Fitting a small helical binder to an arginine-rich surface

A surface crowded with arginines poses a mixed chemical problem. Each arginine ends in a positive charge that needs water or a polar partner, yet its long stem can pack against oily groups. At this site the arginines sit among leucine, isoleucine, valine and tyrosine side chains, so a binder meets charge and grease side by side. The target is an excisionase-family DNA binding domain protein from Nakamurella, and the binder is a 79-residue minibinder. Every structure here is computed, and every verdict on binding is a prediction from a modeled interface, not a measurement.

Target sequence: MEAIEAPATTITAKEDTSPKLLLRIEEAAEQLGIGRSLMYRLVLSGAIESVRLGRLRRIPAECLGEHVRRLRDEARSTQVK

Starting binder: SREKILYRLKELIKTMSEEVASPFLYAVNEYISGKISAKELLEQLKMIFEFYKDDEEDMKNYDDKYKEIYKLAEEYIQQ

The predicted pose of the binder on its target:
């Protein structure tokens, strides 16, 4: 009897080391490398989406990446030609 | 009078730390400069308040001031 494991190549779950999914203003600002004032400007203007969590408001970490992607796209558009 | 309400609003915001006051000043200045509507100003003030509820210590220290800021903004807009 051998303990041979031929693991399935299925990745089913992530380890419990994942970053926060919903961020406070300070945390989101830190991830973007900007100040709190500019972070508020981005969320208040709607440039970065925020969501309500009960009586609180949070910034989905996913929305930070989307904003960076949008900035990259805009930079490419202004550099056409 | 809008000038009197605006003065009161700015004075109230000054009683807060610079870090806490900054988003309120931003929203008010956007409205005064015509970049956002009165409705958008009220929505932005509400959003700022919702972010501040994250910090229990800030809520205890500033809850009444946040409510007064919101009421002053409503009065300003109704002028």
């Amino acid at each position: 009897m051998e303990a041979i494991e031929a693991p399935a190549t299925t990745i089913t779950a992530k380890e419990d080391t994942s970053p926060k999914l919903l961020l406070r203003i300070e945390e989101a600002a830190e991830q973007l490398g900007i100040g709190r004032s500019l972070m508020y400007r981005l969320v208040l203007s709607g440039a970065i989406e925020s969501v309500r969590l009960g009586r609180l408001r949070r910034i989905p970490a996913e929305c930070l990446g989307e904003h960076v992607r949008r900035l990259r796209d805009e930079a490419r558009s202004t550099q056409v030609k | 009078s809008r000038e009197k309400i605006l003065y009161r609003l700015k004075e109230l915001i000054k009683t807060m730390s610079e870090e806490v006051a900054s988003p309120f000043l931003y929203a008010v200045n956007e409205y005064i400069s015509g970049k956002i509507s009165a409705k958008e100003l009220l929505e932005q003030l509400k959003m700022i308040f919702e972010f501040y509820k994250d910090d229990e210590e800030d809520m205890k220290n500033y809850d009444d001031k946040y409510k007064e800021i919101y009421k002053l903004a409503e009065e300003y807009i109704q002028q």

At the start, binder helix 2 places Pro23 against target Tyr40 and pairs Glu19 with target Arg36. From helix 3, Gln44, Met47 and Ile48 gather around target Leu44, Glu50 pairs with target Arg52 and Arg57, and Phe51 lies in a patch that includes target Ile25, Tyr40, Val43 and Ile59. Each design is made from the best so far, the current lead, and compared with it.

If you make V20D+D55E in this binder, predicted binding goes up. In helix 2, Val20 has no lasting contact, whereas Asp20 forms a salt bridge with target Arg36. In the loop after helix 3, Asp55 grazes target Arg24 and Glu55 has no steady partner. The new charge pair is the likelier cause, though the mutations are not tested apart. Both carry forward into the current lead.

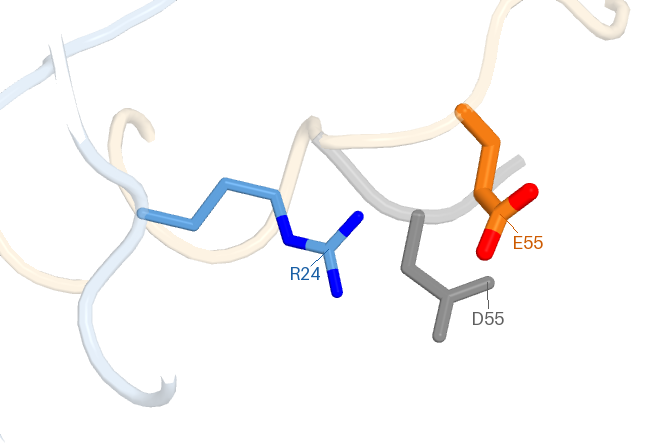
D55E beside target Arg24, with the old side chain gray, the new one orange and target residues blue. In every panel, a dashed line is a polar contact in that particular model; the discussion ignores those that don't recur across predictions.

Per the model, P23G+K53Y probably lowers affinity. The ring of Pro23 rests on target Tyr40, while glycine only brushes it and tends to loosen a helix. In the loop, Tyr53 keeps the contact Lys53 makes with target Arg55 and removes a meeting of positive charges, so the missing proline looks more suspect.

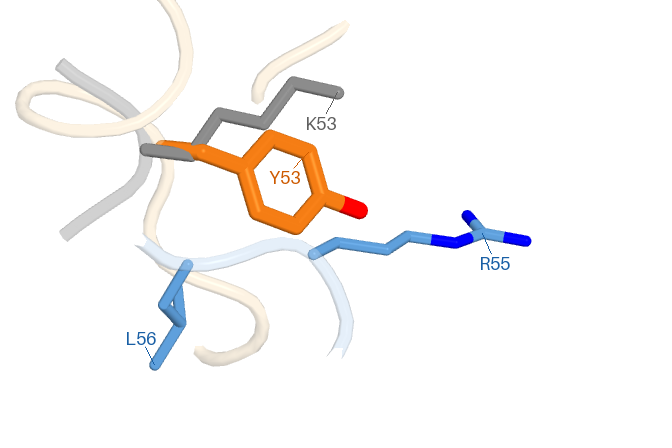
K53Y with target Arg55 and Leu56.

Consider Q44L+F51M, which is predicted to worsen binding. Leu44 of the binder still touches target Leu44 but cannot make glutamine's hydrogen bond to its backbone. Met51 keeps part of the phenylalanine's footprint while losing target Ile25, Ser50, Arg58 and Ile59. Either loss could matter.

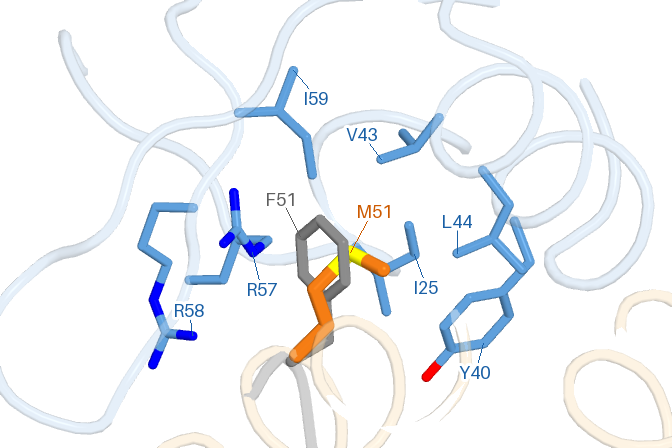
F51M among target residues including Ile25, Tyr40, Val43 and Ile59.

The P23G+E43S variant probably binds worse, according to the model. Position 43 in binder helix 3 makes no steady contact as glutamate or serine. Gly23 again gives up the close fit on target Tyr40, which strengthens the case that the proline ring is useful.

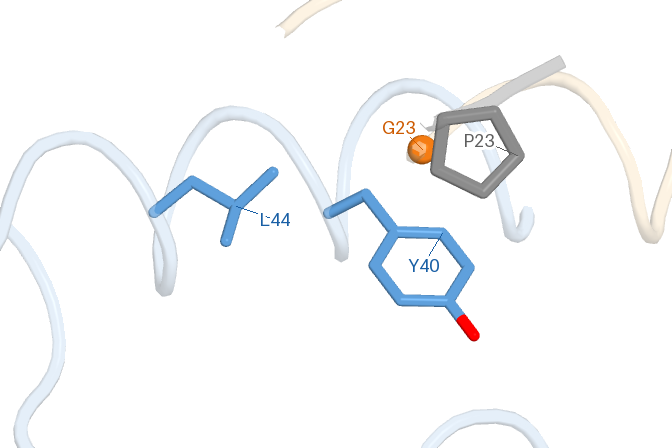
P23G with target Tyr40 and Leu44.

With S17E+P23G+Q44G, predicted binding deteriorates versus the current lead. Loop residue 17 goes from having no partner to forming a salt bridge with target Arg36. However, Gly23 only skims target Tyr40, and Gly44 loses the hydrogen bond and most of the contact with target Leu44. The added charge pair apparently cannot cover those losses.

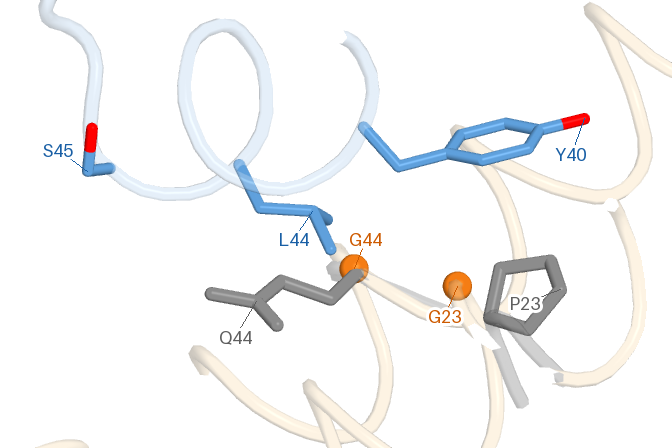
P23G+Q44G with target Tyr40, Leu44 and Ser45.

P23W+Y26W, when placed in the current lead, shifts predicted binding sharply for the worse. Pro23 and Tyr26 rest on target Tyr40 and Arg41 respectively, but with two tryptophans the model cannot place the binder reliably. Crowding along helix 2 is plausible, though there are no trustworthy new contacts to confirm it.

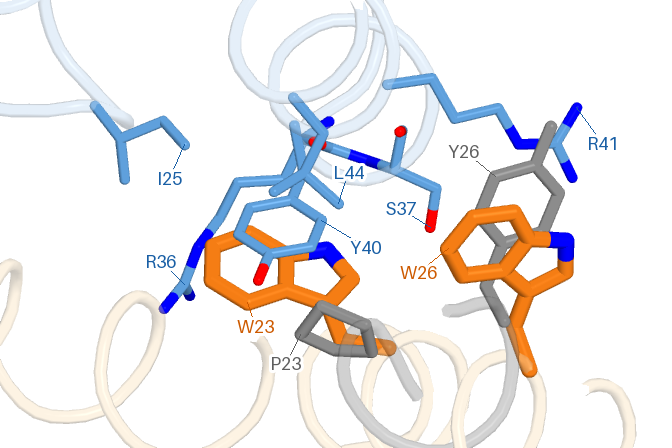
P23W+Y26W near target Arg36, Tyr40, Arg41 and Leu44.

If you make E19G+P23Q+E50Y, predicted binding goes far down. The design removes the proline on target Tyr40, the Glu19 carboxylate paired with target Arg36, and the Glu50 carboxylate paired with target Arg52 and Arg57. No convincing complex emerges, and the damage cannot be assigned to any one mutation.

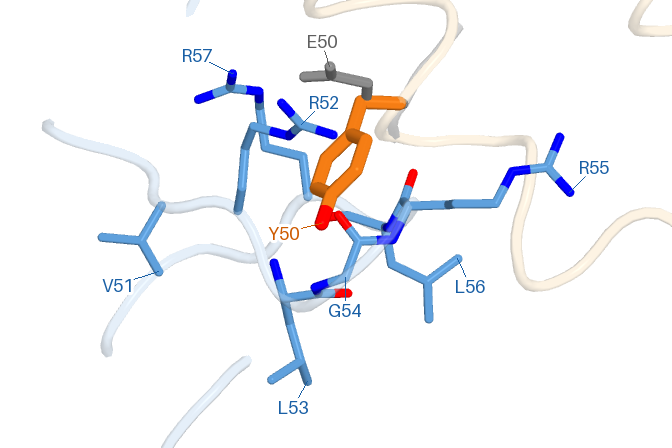
E50Y laid onto the earlier design's pose, near target Arg52, Arg55 and Arg57.

Per the model, M47K+E50F+D63H probably lowers affinity a great deal. Met47 lies against target Leu44 and Arg57, Glu50 pairs with target Arg52 and Arg57, and Asp63 in helix 4 pairs with target Arg55. The variant's placement is uncertain, but removing two acids and adding a lysine would be expected to suit this positive surface poorly.

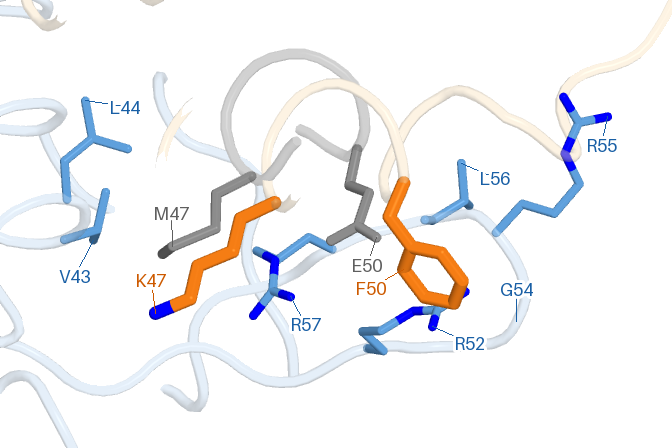
M47K+E50F laid onto the earlier design's pose, near target Leu44, Arg52 and Arg57.

Consider S17E+P23G+M47T, which worsens modeled binding greatly. This time Glu17 finds no steady partner, and Gly23 again has little hold on target Tyr40. Thr47 touches target Leu44 and Arg57 just as methionine does, so the contacts do not fully explain the size of the drop. A short, branched threonine may fill the space less well and support helix 3 poorly.

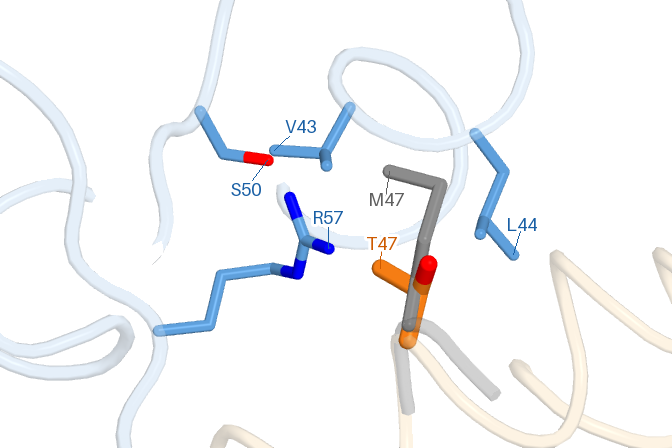
M47T with target Val43, Leu44, Ser50 and Arg57.

The Y52M+D54G variant is predicted to bind better. At the end of helix 3, Tyr52 has no steady contact in the current lead, and Met52 only brushes target Tyr40. In the loop, Gly54 gives up the salt bridges from Asp54 to target Arg24 and Arg58. The contacts do not explain the gain, although glycine might let the loop turn more easily. This design becomes the current lead.

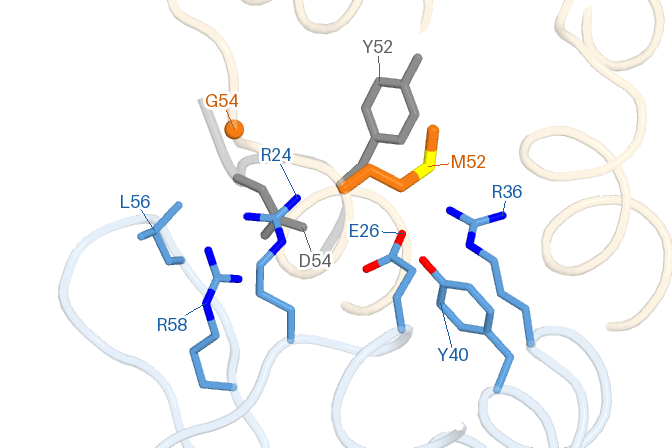
Y52M+D54G near target Arg24, Tyr40 and Arg58.

With Q44V+F51M+D63W, computed binding deteriorates steeply. Val44 loses the hydrogen bond to target Leu44 and hardly reaches it, while Trp63 abandons the salt bridge with target Arg55. Met51 picks up target Leu44 but lets go of target Ser50, Arg58 and Ile59. The binder also shifts position, perhaps because several anchors weaken together.

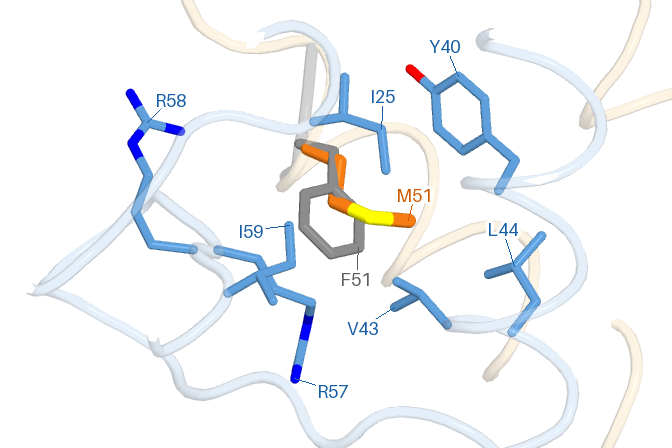
F51M among target residues including Ile25, Tyr40, Leu44 and Arg57.

E50M+F51W, when placed in the current lead, moves predicted binding strongly in the wrong direction. Methionine cannot replace the salt bridges from Glu50 to target Arg52 and Arg57, and tryptophan asks the patch around binder Phe51 to accept a larger ring. The model settles on no dependable arrangement, so these remain chemical guesses.

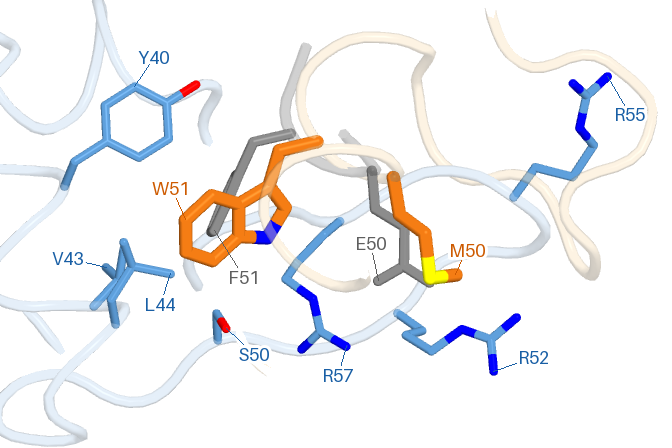
E50M+F51W laid onto the earlier design's pose, near target Tyr40, Arg52 and Arg57.

If you make Y26W+K53Y+D63E, predicted binding goes up. Trp26 keeps tyrosine's contact with target Arg41 and extends to target Leu44. Tyr53 still lies against target Arg55 and Leu56, but replaces lysine's repulsion with a hydrogen bond to that arginine. Glu63 preserves the salt bridge to it, and binder Glu55 now pairs with target Arg24 and Arg58. All three mutations join the current lead, with the credit shared. The earlier losses involving Y26W and K53Y may therefore owe more to the accompanying changes at binder Pro23.

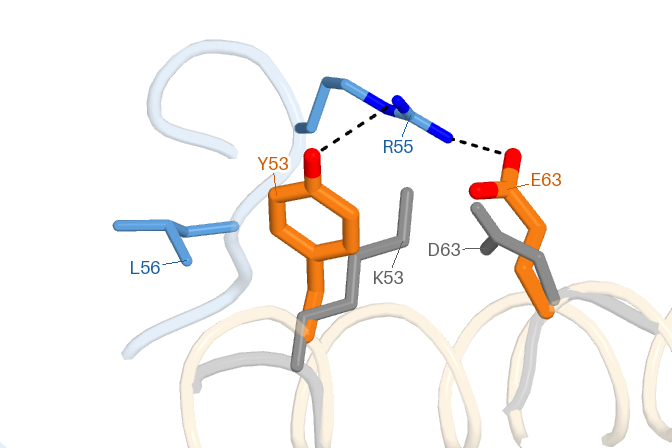
K53Y+D63E with target Arg55 and Leu56.

Per the model, S22T+F51E probably lowers affinity severely, and the bound structure becomes uncertain. Ser22 in helix 2 only grazes target Ser37, whereas Phe51 sits among target Ile25, Tyr40, Val43 and Ile59. The likely problem is the cost of pulling a carboxylate out of water into an oily patch, even with arginines nearby.

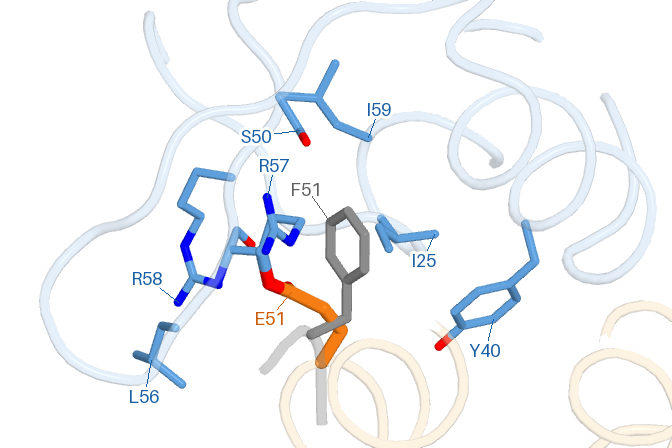
F51E near target Ile25, Tyr40, Arg57 and Ile59.

Consider E19R+K46A, which leaves predicted binding about where it is. Glu19 is attracted to target Arg36 but sits near the like charge of target Glu26, and Arg19 reverses both relationships, which may be an even trade. In helix 3, Ala46 removes a positive charge near target Arg52 without an evident net benefit. Neither mutation is kept.

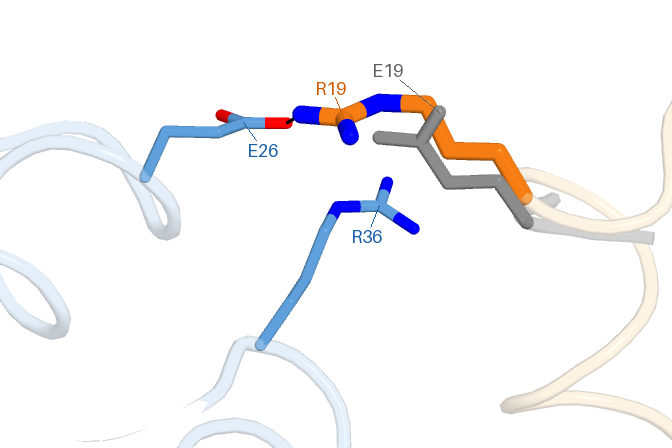
E19R with target Glu26 and Arg36.

The E19S+M47Q+F51W variant is expected to bind worse. Ser19 keeps a backbone hydrogen bond to target Arg36 but loses the salt bridge and packing. Gln47 and Trp51 touch the same target residues as their predecessors, though they may fit less comfortably. Binder Tyr53 also comes away from target Arg55 and Leu56, so some of the cost may lie beyond the mutated positions.

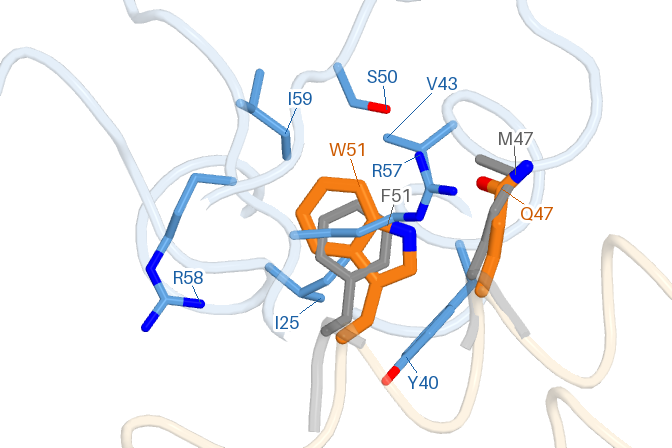
M47Q+F51W near target Ile25, Tyr40, Val43 and Arg57.

With P23A+M47I, predicted binding falls far below that of the current lead. Ala23 still meets target Tyr40, and Ile47 still meets target Leu44 and Arg57. Elsewhere, despite some new contacts, binder Glu19 and Glu50 lose their backbone hydrogen bonds to target Arg36 and Arg57 respectively. Modest changes in shape may be altering how both helices sit.

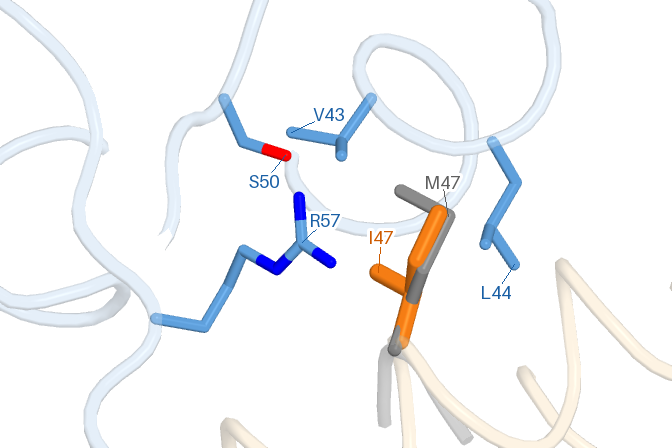
M47I with target Val43, Leu44, Ser50 and Arg57.

E50D+E55Y+E63A, when placed in the current lead, shifts modeled binding unfavorably. The shorter Asp50 keeps the salt bridge to target Arg52 but not the one to target Arg57. Tyr55 leans on target Arg24 instead of pairing with target Arg24 and Arg58, and Ala63 loses target Arg55. The combined loss of charge pairs is a reasonable explanation.

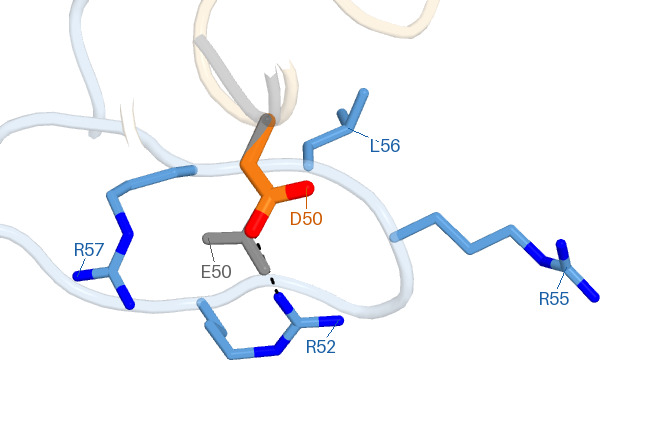
E50D with target Arg52, Arg55, Leu56 and Arg57.

If you make D20E+E50D, predicted binding goes down. The charge is unchanged, yet Glu20 merely grazes target Arg36 where aspartate forms a salt bridge. Asp50 holds target Arg52 but loses target Arg57, and binder Tyr53 slips off target Arg55 and Leu56. The length of an acid appears to matter along with its charge.

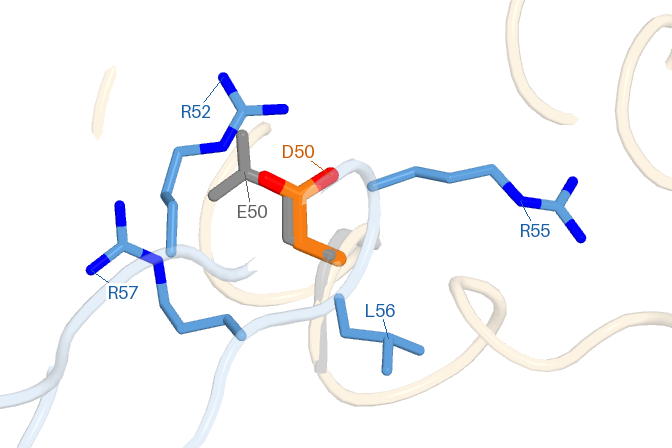
E50D beside target Arg52 and Arg57, with Arg55 and Leu56 also drawn.

The best design overall carries V20D+Y26W+Y52M+K53Y+D54G+D55E+D63E. It is predicted to bind far better than the starting binder, and its interface is modeled with confidence.

Final binder: SREKILYRLKELIKTMSEEDASPFLWAVNEYISGKISAKELLEQLKMIFEFMYGEEEDMKNYEDKYKEIYKLAEEYIQQ

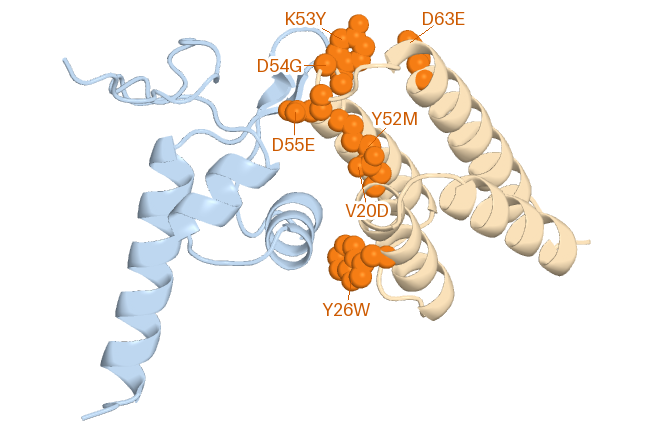
The whole final complex, with the target pale blue, the binder pale orange and side chains that differ from the start as orange spheres.

The predictions favor a closely fitted nonpolar center. On the binder, that means phenylalanine at 51 against target Ile25, Tyr40, Val43 and Ile59, proline at 23 on target Tyr40, and flexible, unbranched methionine at 47 against target Leu44 and Arg57. Binder Trp26 and Ile48 add cover over target Leu44, while Gln44 hydrogen bonds to its backbone. Because the mutations always come in groups, each of these preferences is an inference.

Around that center, the predictions favor acids with suitable reach: Asp20 for target Arg36, Glu50 for target Arg52 and Arg57, Glu55 for target Arg24 and Arg58, and Glu63 for target Arg55, which the neutral binder Tyr53 also engages. Not every acid is needed, since binder position 19 tolerates arginine and Asp54 gives way to glycine in an improved design. What the predictions advise against is replacing Pro23 or Met47, removing the hydrogen bond from Gln44, shortening or neutralizing Glu50, and trading Phe51 for a slimmer, bulkier or charged side chain.